Shaping a nanobody against acyl carrier protein

The target is a bacterial acyl carrier protein: MSASQQPPTSSADATAREISEWLKKYMSELLSLPASDINTATTFDRYGLDSSAAVGMTGDLGDWLGIEVDTAAPYEHPTIEKLSRALASDKRLLARRAAQAGKATGS

The starting nanobody, numbered sequentially like the target, is: QVQLQESGGGLVQAGGSLRLSCAASGNISSDVLMGWYRQAPGKEREFVAGIMGDIEIYADSVKGRFTISRDNAKNTVYLQMNSLKPEDTAVYYCAALEGLPARVYWGQGTQVTVSS

In silico complex, binder last:
Amino acid sequence: MSASQQPPTSSADATAREISEWLKKYMSELLSLPASDINTATTFDRYGLDSSAAVGMTGDLGDWLGIEVDTAAPYEHPTIEKLSRALASDKRLLARRAAQAGKATGS
Amino acid sequence: QVQLQESGGGLVQAGGSLRLSCAASGNISSDVLMGWYRQAPGKEREFVAGIMGDIEIYADSVKGRFTISRDNAKNTVYLQMNSLKPEDTAVYYCAALEGLPARVYWGQGTQVTVSS
């Protein structure tokens, strides 16, 4: 364990990690596997994600993020890693999170 | 630790322009979301504009009037404020947002007052 000397983490990198962890948990529950067994570079297709599950996943993901996630997104970005990075750079998500960061939260 | 220094605030008549600057004391990657926020008397602090790489984000109330830009060589972010209105009167804060939403580095603020 070492004290961090690293430069400030990019905003997109931190958001991508958060989304990746959410997706790992989601796939873990969907597949009945430990989250540690979910490989973020394996395609959703290789995990057997069908169109019904993709609609459910993008719906739940959008509800969590506060933006509409296209049901095609897991096909356009076919791994947890790729989907997480694509969403982390989404302008709508960045704007929503920037707005939240400026407010005193508690609601 | 990053420190942010705002400058360029002041008193201006409605319809006028101001350019705010935010100089960072440390090197900040262009992938860090840098932003401007403002707080008017009796109101909550609100987001105004942000920049990360080539991505520019604006609050609806300022779109078309304000432009954010960045000079990476000078480690400085600018807010060009045109067509100013009395309702733009506020203390304007520069911010660096690391790991959204985890950590925000705030400047000390600069007063902008728009008289009618």
């Amino acid at each position: 364990m070492s004290a961090s000397q690293q430069p400030p983490t990019s905003s997109a990198d931190a958001t991508a990690r958060e989304i990746s962890e959410w997706l790992k948990k989601y796939m873990s529950e969907l597949l009945s596997l430990p989250a540690s067994d979910i490989n973020t570079a394996t395609t959703f297709d290789r995990y057997g994600l069908d169109s019904s599950a993709a609609v459910g996943m993008t719906g739940d993901l959008g509800d969590w993020l506060g933006i509409e996630v296209d049901t095609a997104a897991p096909y356009e970005h076919p791994t947890i890693e790729k989907l997480s990075r694509a969403l982390a750079s989404d302008k709508r998500l960045l704007a929503r999170r920037a707005a939240q960061a400026g407010k005193a939260t508690g609601s | 630790q990053v420190q942010l220094q705002e400058s360029g605030g002041g008193l201006v008549q409605a319809g006028g322009s101001l350019r705010l600057s935010c100089a960072a004391s440390g090197n900040i990657s262009s992938d860090v979301l840098m932003g401007w926020y403002r707080q008017a008397p009796g109101k909550e602090r609100e987001f105004v504009a942000g920049i990360m790489g080539d991505i520019e984000i604006y609050a609806d109330s300022v779109k078309g009037r304000f432009t954010i830009s960045r000079d990476n060589a000078k480690n400085t972010v600018y807010l060009q404020m045109n067509s100013l209105k009395p309702e733009d009167t506020a203390v304007y804060y520069c911010a660096a947002l690391e790991g959204l939403p985890a950590r925000v580095y705030w400047g000390q603020g600069t007063q902008v007052t728009v008289s009618s």

Every structure and every effect on binding here is a computer prediction, not a measurement.

Would the nanobody bind better or worse after L33N, L97T and G99F? Far worse, by prediction, so the starting sequence remains the working design. L33 in CDR1 and L97 in CDR3 hydrogen-bond through their backbones to target S11, L97 rests against target A98, and G99 skims the stretch around target S10. The variant cannot be placed reliably. Making the leucines polar or crowding the glycine's space could each be responsible.

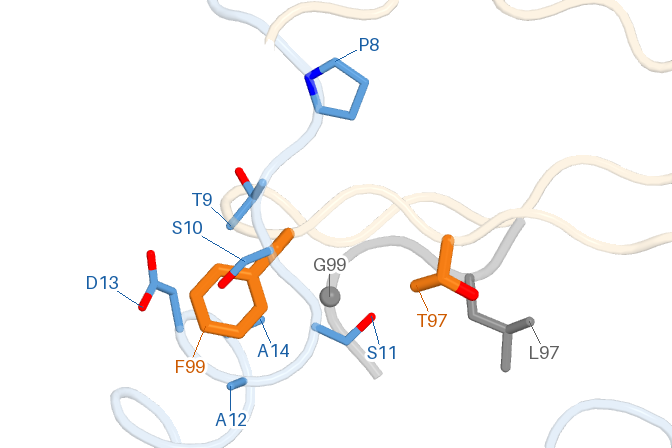
L97T and G99F are laid onto the earlier pose near target P8 to A14, with old side chains gray, new ones orange and target residues blue. Dashes in these pictures mark polar contacts in a single prediction; the description keeps to bonds found in a majority of the models.

True or false: a variant with L97A, E98L and L100F binds about as well as the working design? True, the predictions are about equal, and the mutations are not kept. In CDR3, A97 retains the backbone bond to target S11 but loses target A98. F100 leans on target R97 as the leucine did, giving up S11, and position 98 stays at the fringe. This pose appears to tolerate some reshaping of the loop.

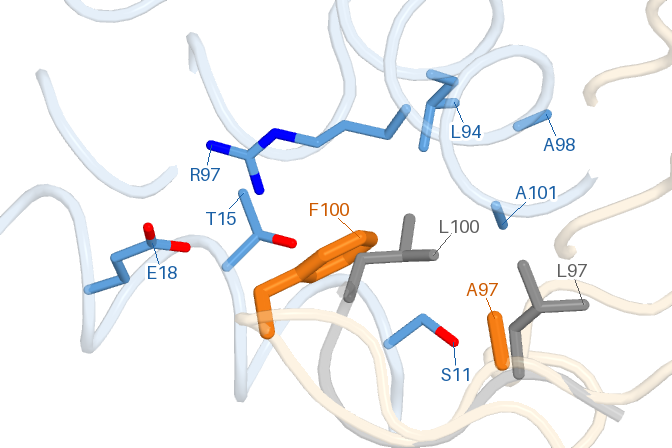
L100F and L97A are shown with target S11, R97 and A98.

Does D31I strengthen the nanobody's hold? No, predicted binding gets weaker, and D31 stays. This CDR1 aspartate lies against target S10 and pairs backbone to backbone with target S11. The variant's pose is uncertain, but a branched, greasy side chain may be a poor neighbor for these small polar residues.

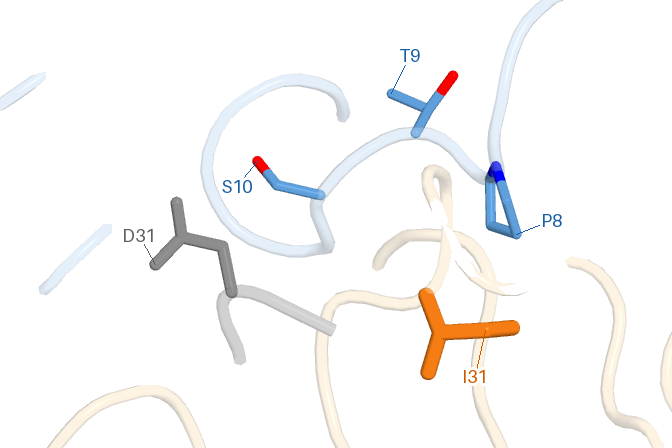
D31I is laid onto the earlier pose beside target P8, T9 and S10.

G53N, E98D and Y105L together make a better binder: agree or disagree? Agree, it is predicted to bind better and becomes the working design. Positions 53 in CDR2 and 105 in CDR3 have no lasting contact before or after, and the shorter acid at 98 only brushes target T9. The gains lie elsewhere: binder D31 hydrogen-bonds to target S10, though it also nears the like charge of target D13, and binder L97 meets target A101. The benefit may be indirect, and no single mutation can be credited.

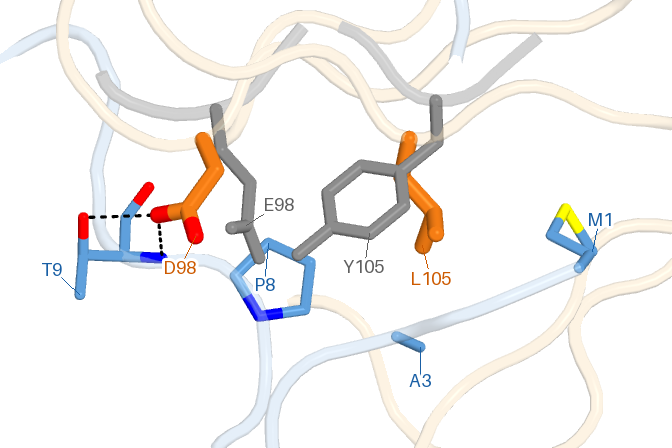
E98D and Y105L are shown with target M1, A3, P8 and T9.

Is P101F better, worse or a tie? A predicted tie, so proline stays. The CDR3 proline makes no steady contact, whereas phenylalanine reaches target S11, R97 and A98. Meanwhile binder E56 loses its backbone bond to target K91, and binder L97 leaves target A101. The gains and losses plausibly cancel.

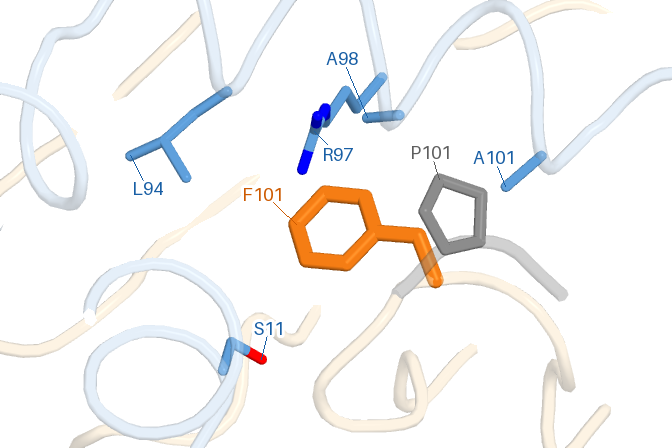
P101F is shown with target S11, R97 and A98.

With A102G, would the nanobody hold on more firmly? Yes, more firmly by prediction, and the mutation is carried forward. Neither residue at this CDR3 position engages the target steadily, but the backbone of nearby G99 now hydrogen-bonds to target T9. Glycine allows backbone shapes that alanine resists, which may let the loop settle closer.

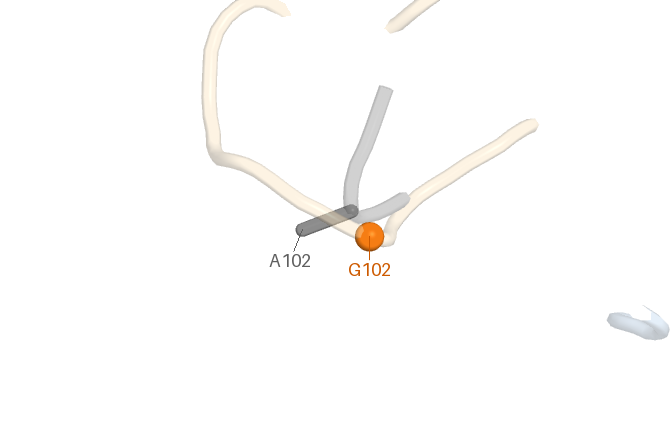
A102G is shown with no target residue close enough to draw.

Would binding be better or worse after D31G, L97F and G99N? Worse, as modelled, and the set is dropped. G31 keeps backbone bonds to target S10 and S11 but lacks the aspartate's side-chain bond to S10. F97 makes the same contacts as leucine. N99 lies against target A14, while the hydrogen bonds from binder positions 98 and 99 to target T9 vanish. Losing these polar links is a likely cost, and the larger ring adds no new partner.

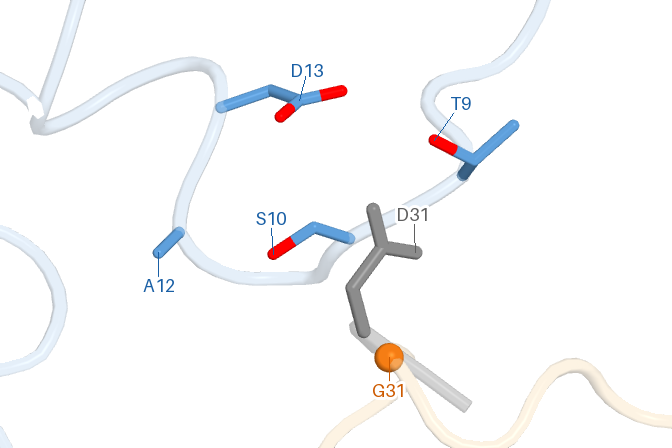
D31G is shown with target T9, S10, A12 and D13.

Is it true that V32L, L97T and R103L leave binding about unchanged? No, the variant is expected to bind worse and is set aside. In CDR1, position 32 trades target P8 for S10. In CDR3, the smaller, polar T97 no longer reaches target A101, and L103 gives up faint contact with target S4 and Q6. As in the previous round, bonds from binder positions 98 and 99 to target T9 are lost, suggesting that they matter in this pose.

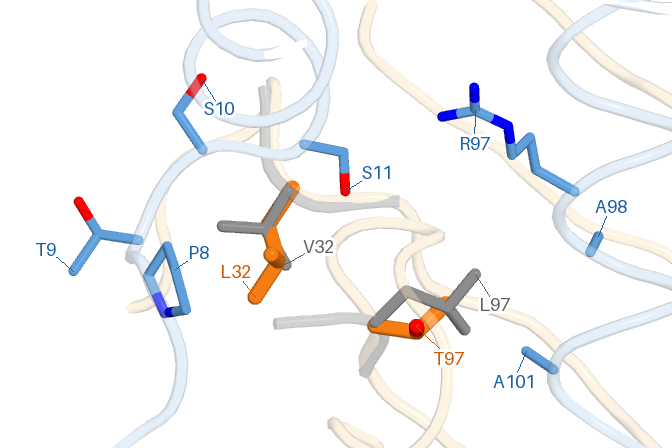
L97T and V32L are shown with target P8 to S11, R97, A98 and A101.

Do V32T, M52K and P101F strengthen the hold? Yes, predicted binding is far stronger, and this becomes the working design. In CDR2, methionine offered only packing against target A12 and L94. Lysine still lies along L94, and adds a salt bridge to target D13 and a hydrogen bond to the backbone of target A88. Where proline had no partner, F101 settles against target E18 and W64, with its backbone bonded to E18. T32 lets go of target P8.

The pose shifts as well. Binder D31 leaves target S10 and S11 for D13, binder L33 meets target L94, and framework Y37 meets target A101. Since P101F alone was a tie on an earlier design, any benefit from the ring probably depends on its surroundings.

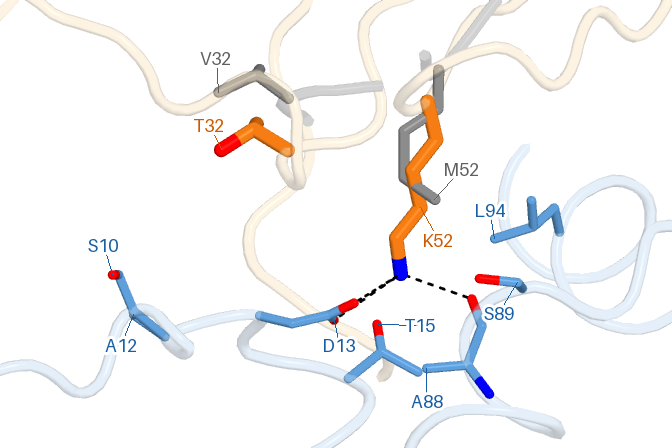
M52K and V32T are shown with target A12, D13, A88 and L94.

L33W makes a better binder: agree or disagree? Disagree, it is predicted to bind far worse, and leucine stays. L33 in CDR1 fits against target L94 and R97, while tryptophan keeps only L94. That loss alone hardly explains so large a drop, but the rigid double ring may be too bulky to sit well against this helix.

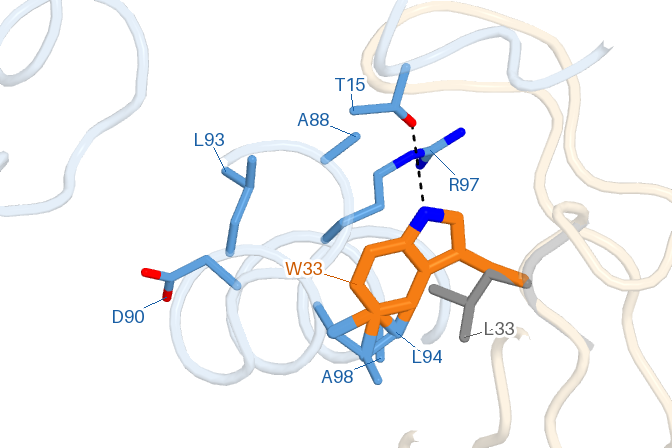
L33W is shown with target L93, L94, R97 and A98.

Is the combination of I57S, G99P and L100Y better, worse or a tie? Far worse in the prediction, so it is discarded. In the working design, I57 in CDR2 covers target L94 and A95, and the G99 backbone bonds to target R97. L100 nestles against target T15 and L93, its backbone bonded to target E18 and R97. No dependable pose emerges for the variant. Serine removes nonpolar surface, proline restricts the backbone and tyrosine needs more room, and any of these could contribute.

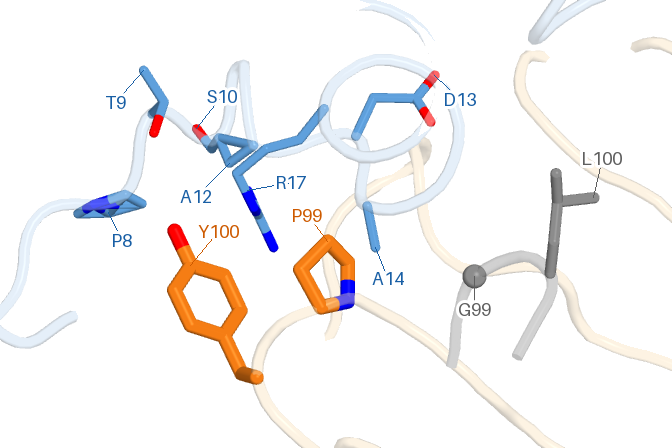
L100Y and G99P are laid onto the earlier pose, with target D13, A14 and R17 among the residues drawn.

Given L97A, G99N and F101L, would the nanobody grip more firmly? No, far less firmly by prediction, and none is kept. Alanine only grazes target A101, where leucine pressed against both R97 and A101. N99 hydrogen-bonds to target T15 in place of the backbone bond to R97, and L101 loses the hold on target E18 and W64. The pose moves, and binder L33 and Y37 also lose contacts, suggesting that CDR3 helps seat the wider interface.

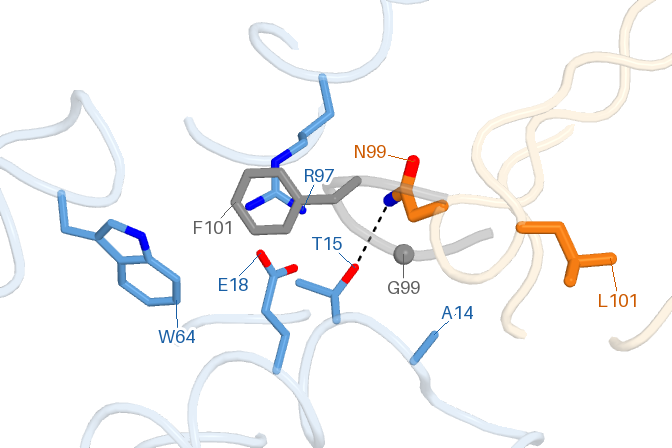
G99N and F101L are shown with target T15, E18, W64 and R97.

Would the nanobody bind better or worse after D31N, K52T and G99S? Far worse, the calculation says, and the working design stands. N31 removes a negative charge beside target D13 and moves to target S10 and S11. S99 adds a hydrogen bond to target E18, though binder F101 loses its own. Short, neutral T52 makes neither of lysine's links to target D13 and A88 and scarcely reaches L94, which may well outweigh any gains.

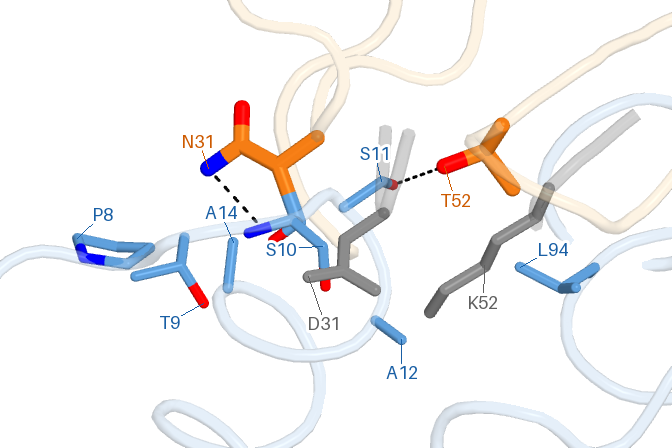
D31N and K52T are shown with target S10, S11, A12 and L94.

True or false: a variant with K52E, D98E and F101Y binds about as well as the working design? False, its computed binding is far worse, and it is dropped. E52 still touches target L94 but exchanges D13 and A88 for a salt bridge to target R97 and a hydrogen bond to target S11. E98 remains peripheral, and Y101 keeps the ring's packing while hydrogen-bonding to target W64 instead of E18. Binder L100 and G102 lose their backbone bonds to target R97, so the new salt bridge may draw that arginine away from CDR3.

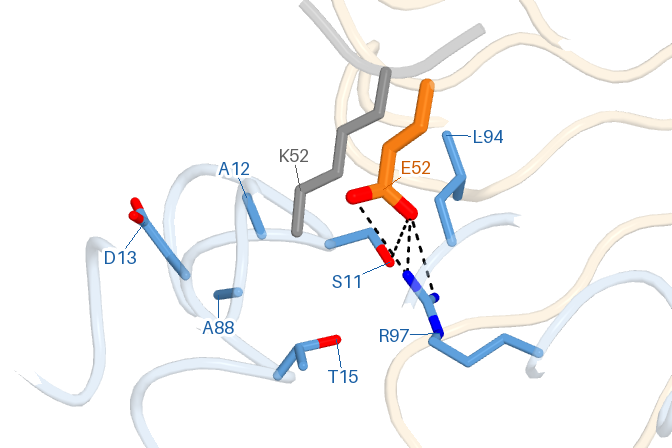
K52E is shown with target S11, D13, A88, L94 and R97.

Do D31N, K52Y and D98E strengthen the hold? No, modelled binding weakens, and they are not adopted. N31 lies against target A12 and D13, and E98 is as marginal as D98. Y52 spreads over target A88, S89 and L94 and hydrogen-bonds to D13, but cannot form a salt bridge. Keeping a link to D13 may be why this variant suffers less than those with threonine or glutamate at 52, although their other mutations differ.

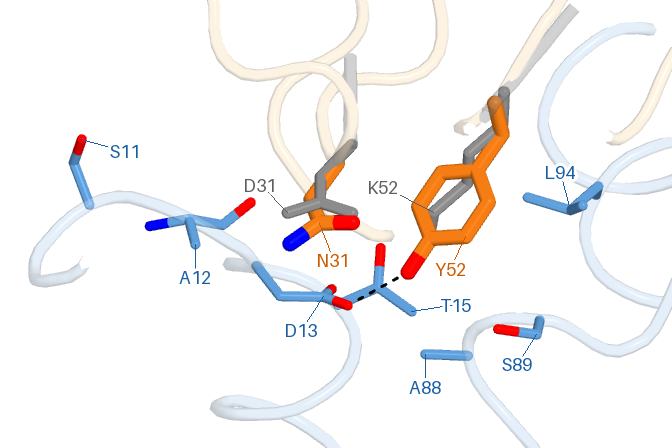
K52Y and D31N are shown with target D13, A88, S89 and L94.

K52P, I57L and L100Y make a better binder: agree or disagree? Disagree, predicted binding is far worse, and the working design is unchanged. The variant has no trustworthy placement, so only the old contacts offer clues. Proline cannot reproduce lysine's salt bridge to target D13, leucine changes the shape presented to target L94 and A95, and tyrosine may crowd target T15 and L93. Their effects cannot be separated.

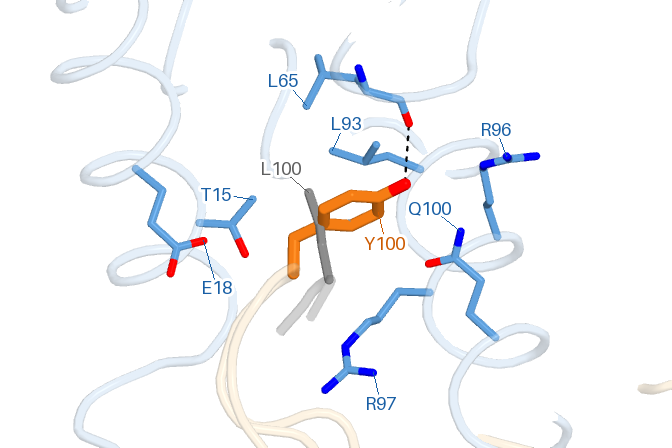
L100Y is laid onto the earlier pose near target T15, E18, L93 and R97.

The best design overall carries V32T, M52K, G53N, E98D, P101F, A102G and Y105L. It has a confidently modelled interface and is predicted to bind far better than the start.

Its sequence is: QVQLQESGGGLVQAGGSLRLSCAASGNISSDTLMGWYRQAPGKEREFVAGIKNDIEIYADSVKGRFTISRDNAKNTVYLQMNSLKPEDTAVYYCAALDGLFGRVLWGQGTQVTVSS

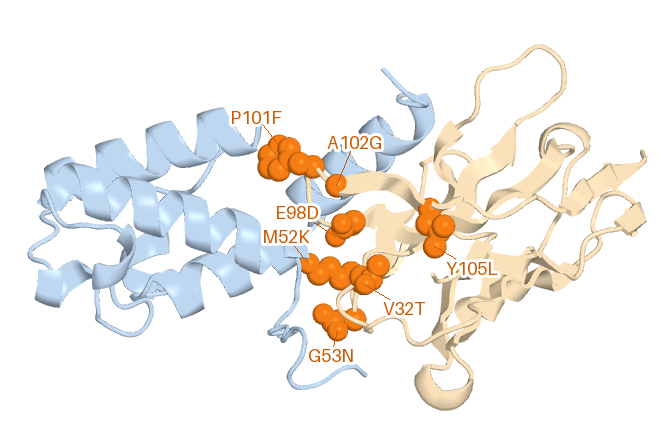
The final complex has the target in pale blue and the binder in pale orange, with side chains that differ from the start as orange spheres.

What does this target want from a binder? The predictions favor nonpolar cover for the target helix running from about K91 to G102. Binder L33, I55 and I57 gather around target L94, framework Y37 and F47 cover target A98, and binder L97 meets target R97 and A101. They also favor a long, positive side chain at binder position 52 to pair with target D13. In CDR3, they favor leucine at 100 against target T15 and L93, phenylalanine at 101 against target E18 and W64, and glycines at 99 and 102, whose backbones join that of L100 in holding target R97.

The clearest things to avoid, each tested alone, are tryptophan at binder position 33 and, in the starting pose, isoleucine at 31. The predictions also disfavor variants that remove or reverse the charge of K52, make L97 or I57 small and polar, replace G99, or put tyrosine at 100. Those lessons come from grouped mutations, so they are less certain for any one position.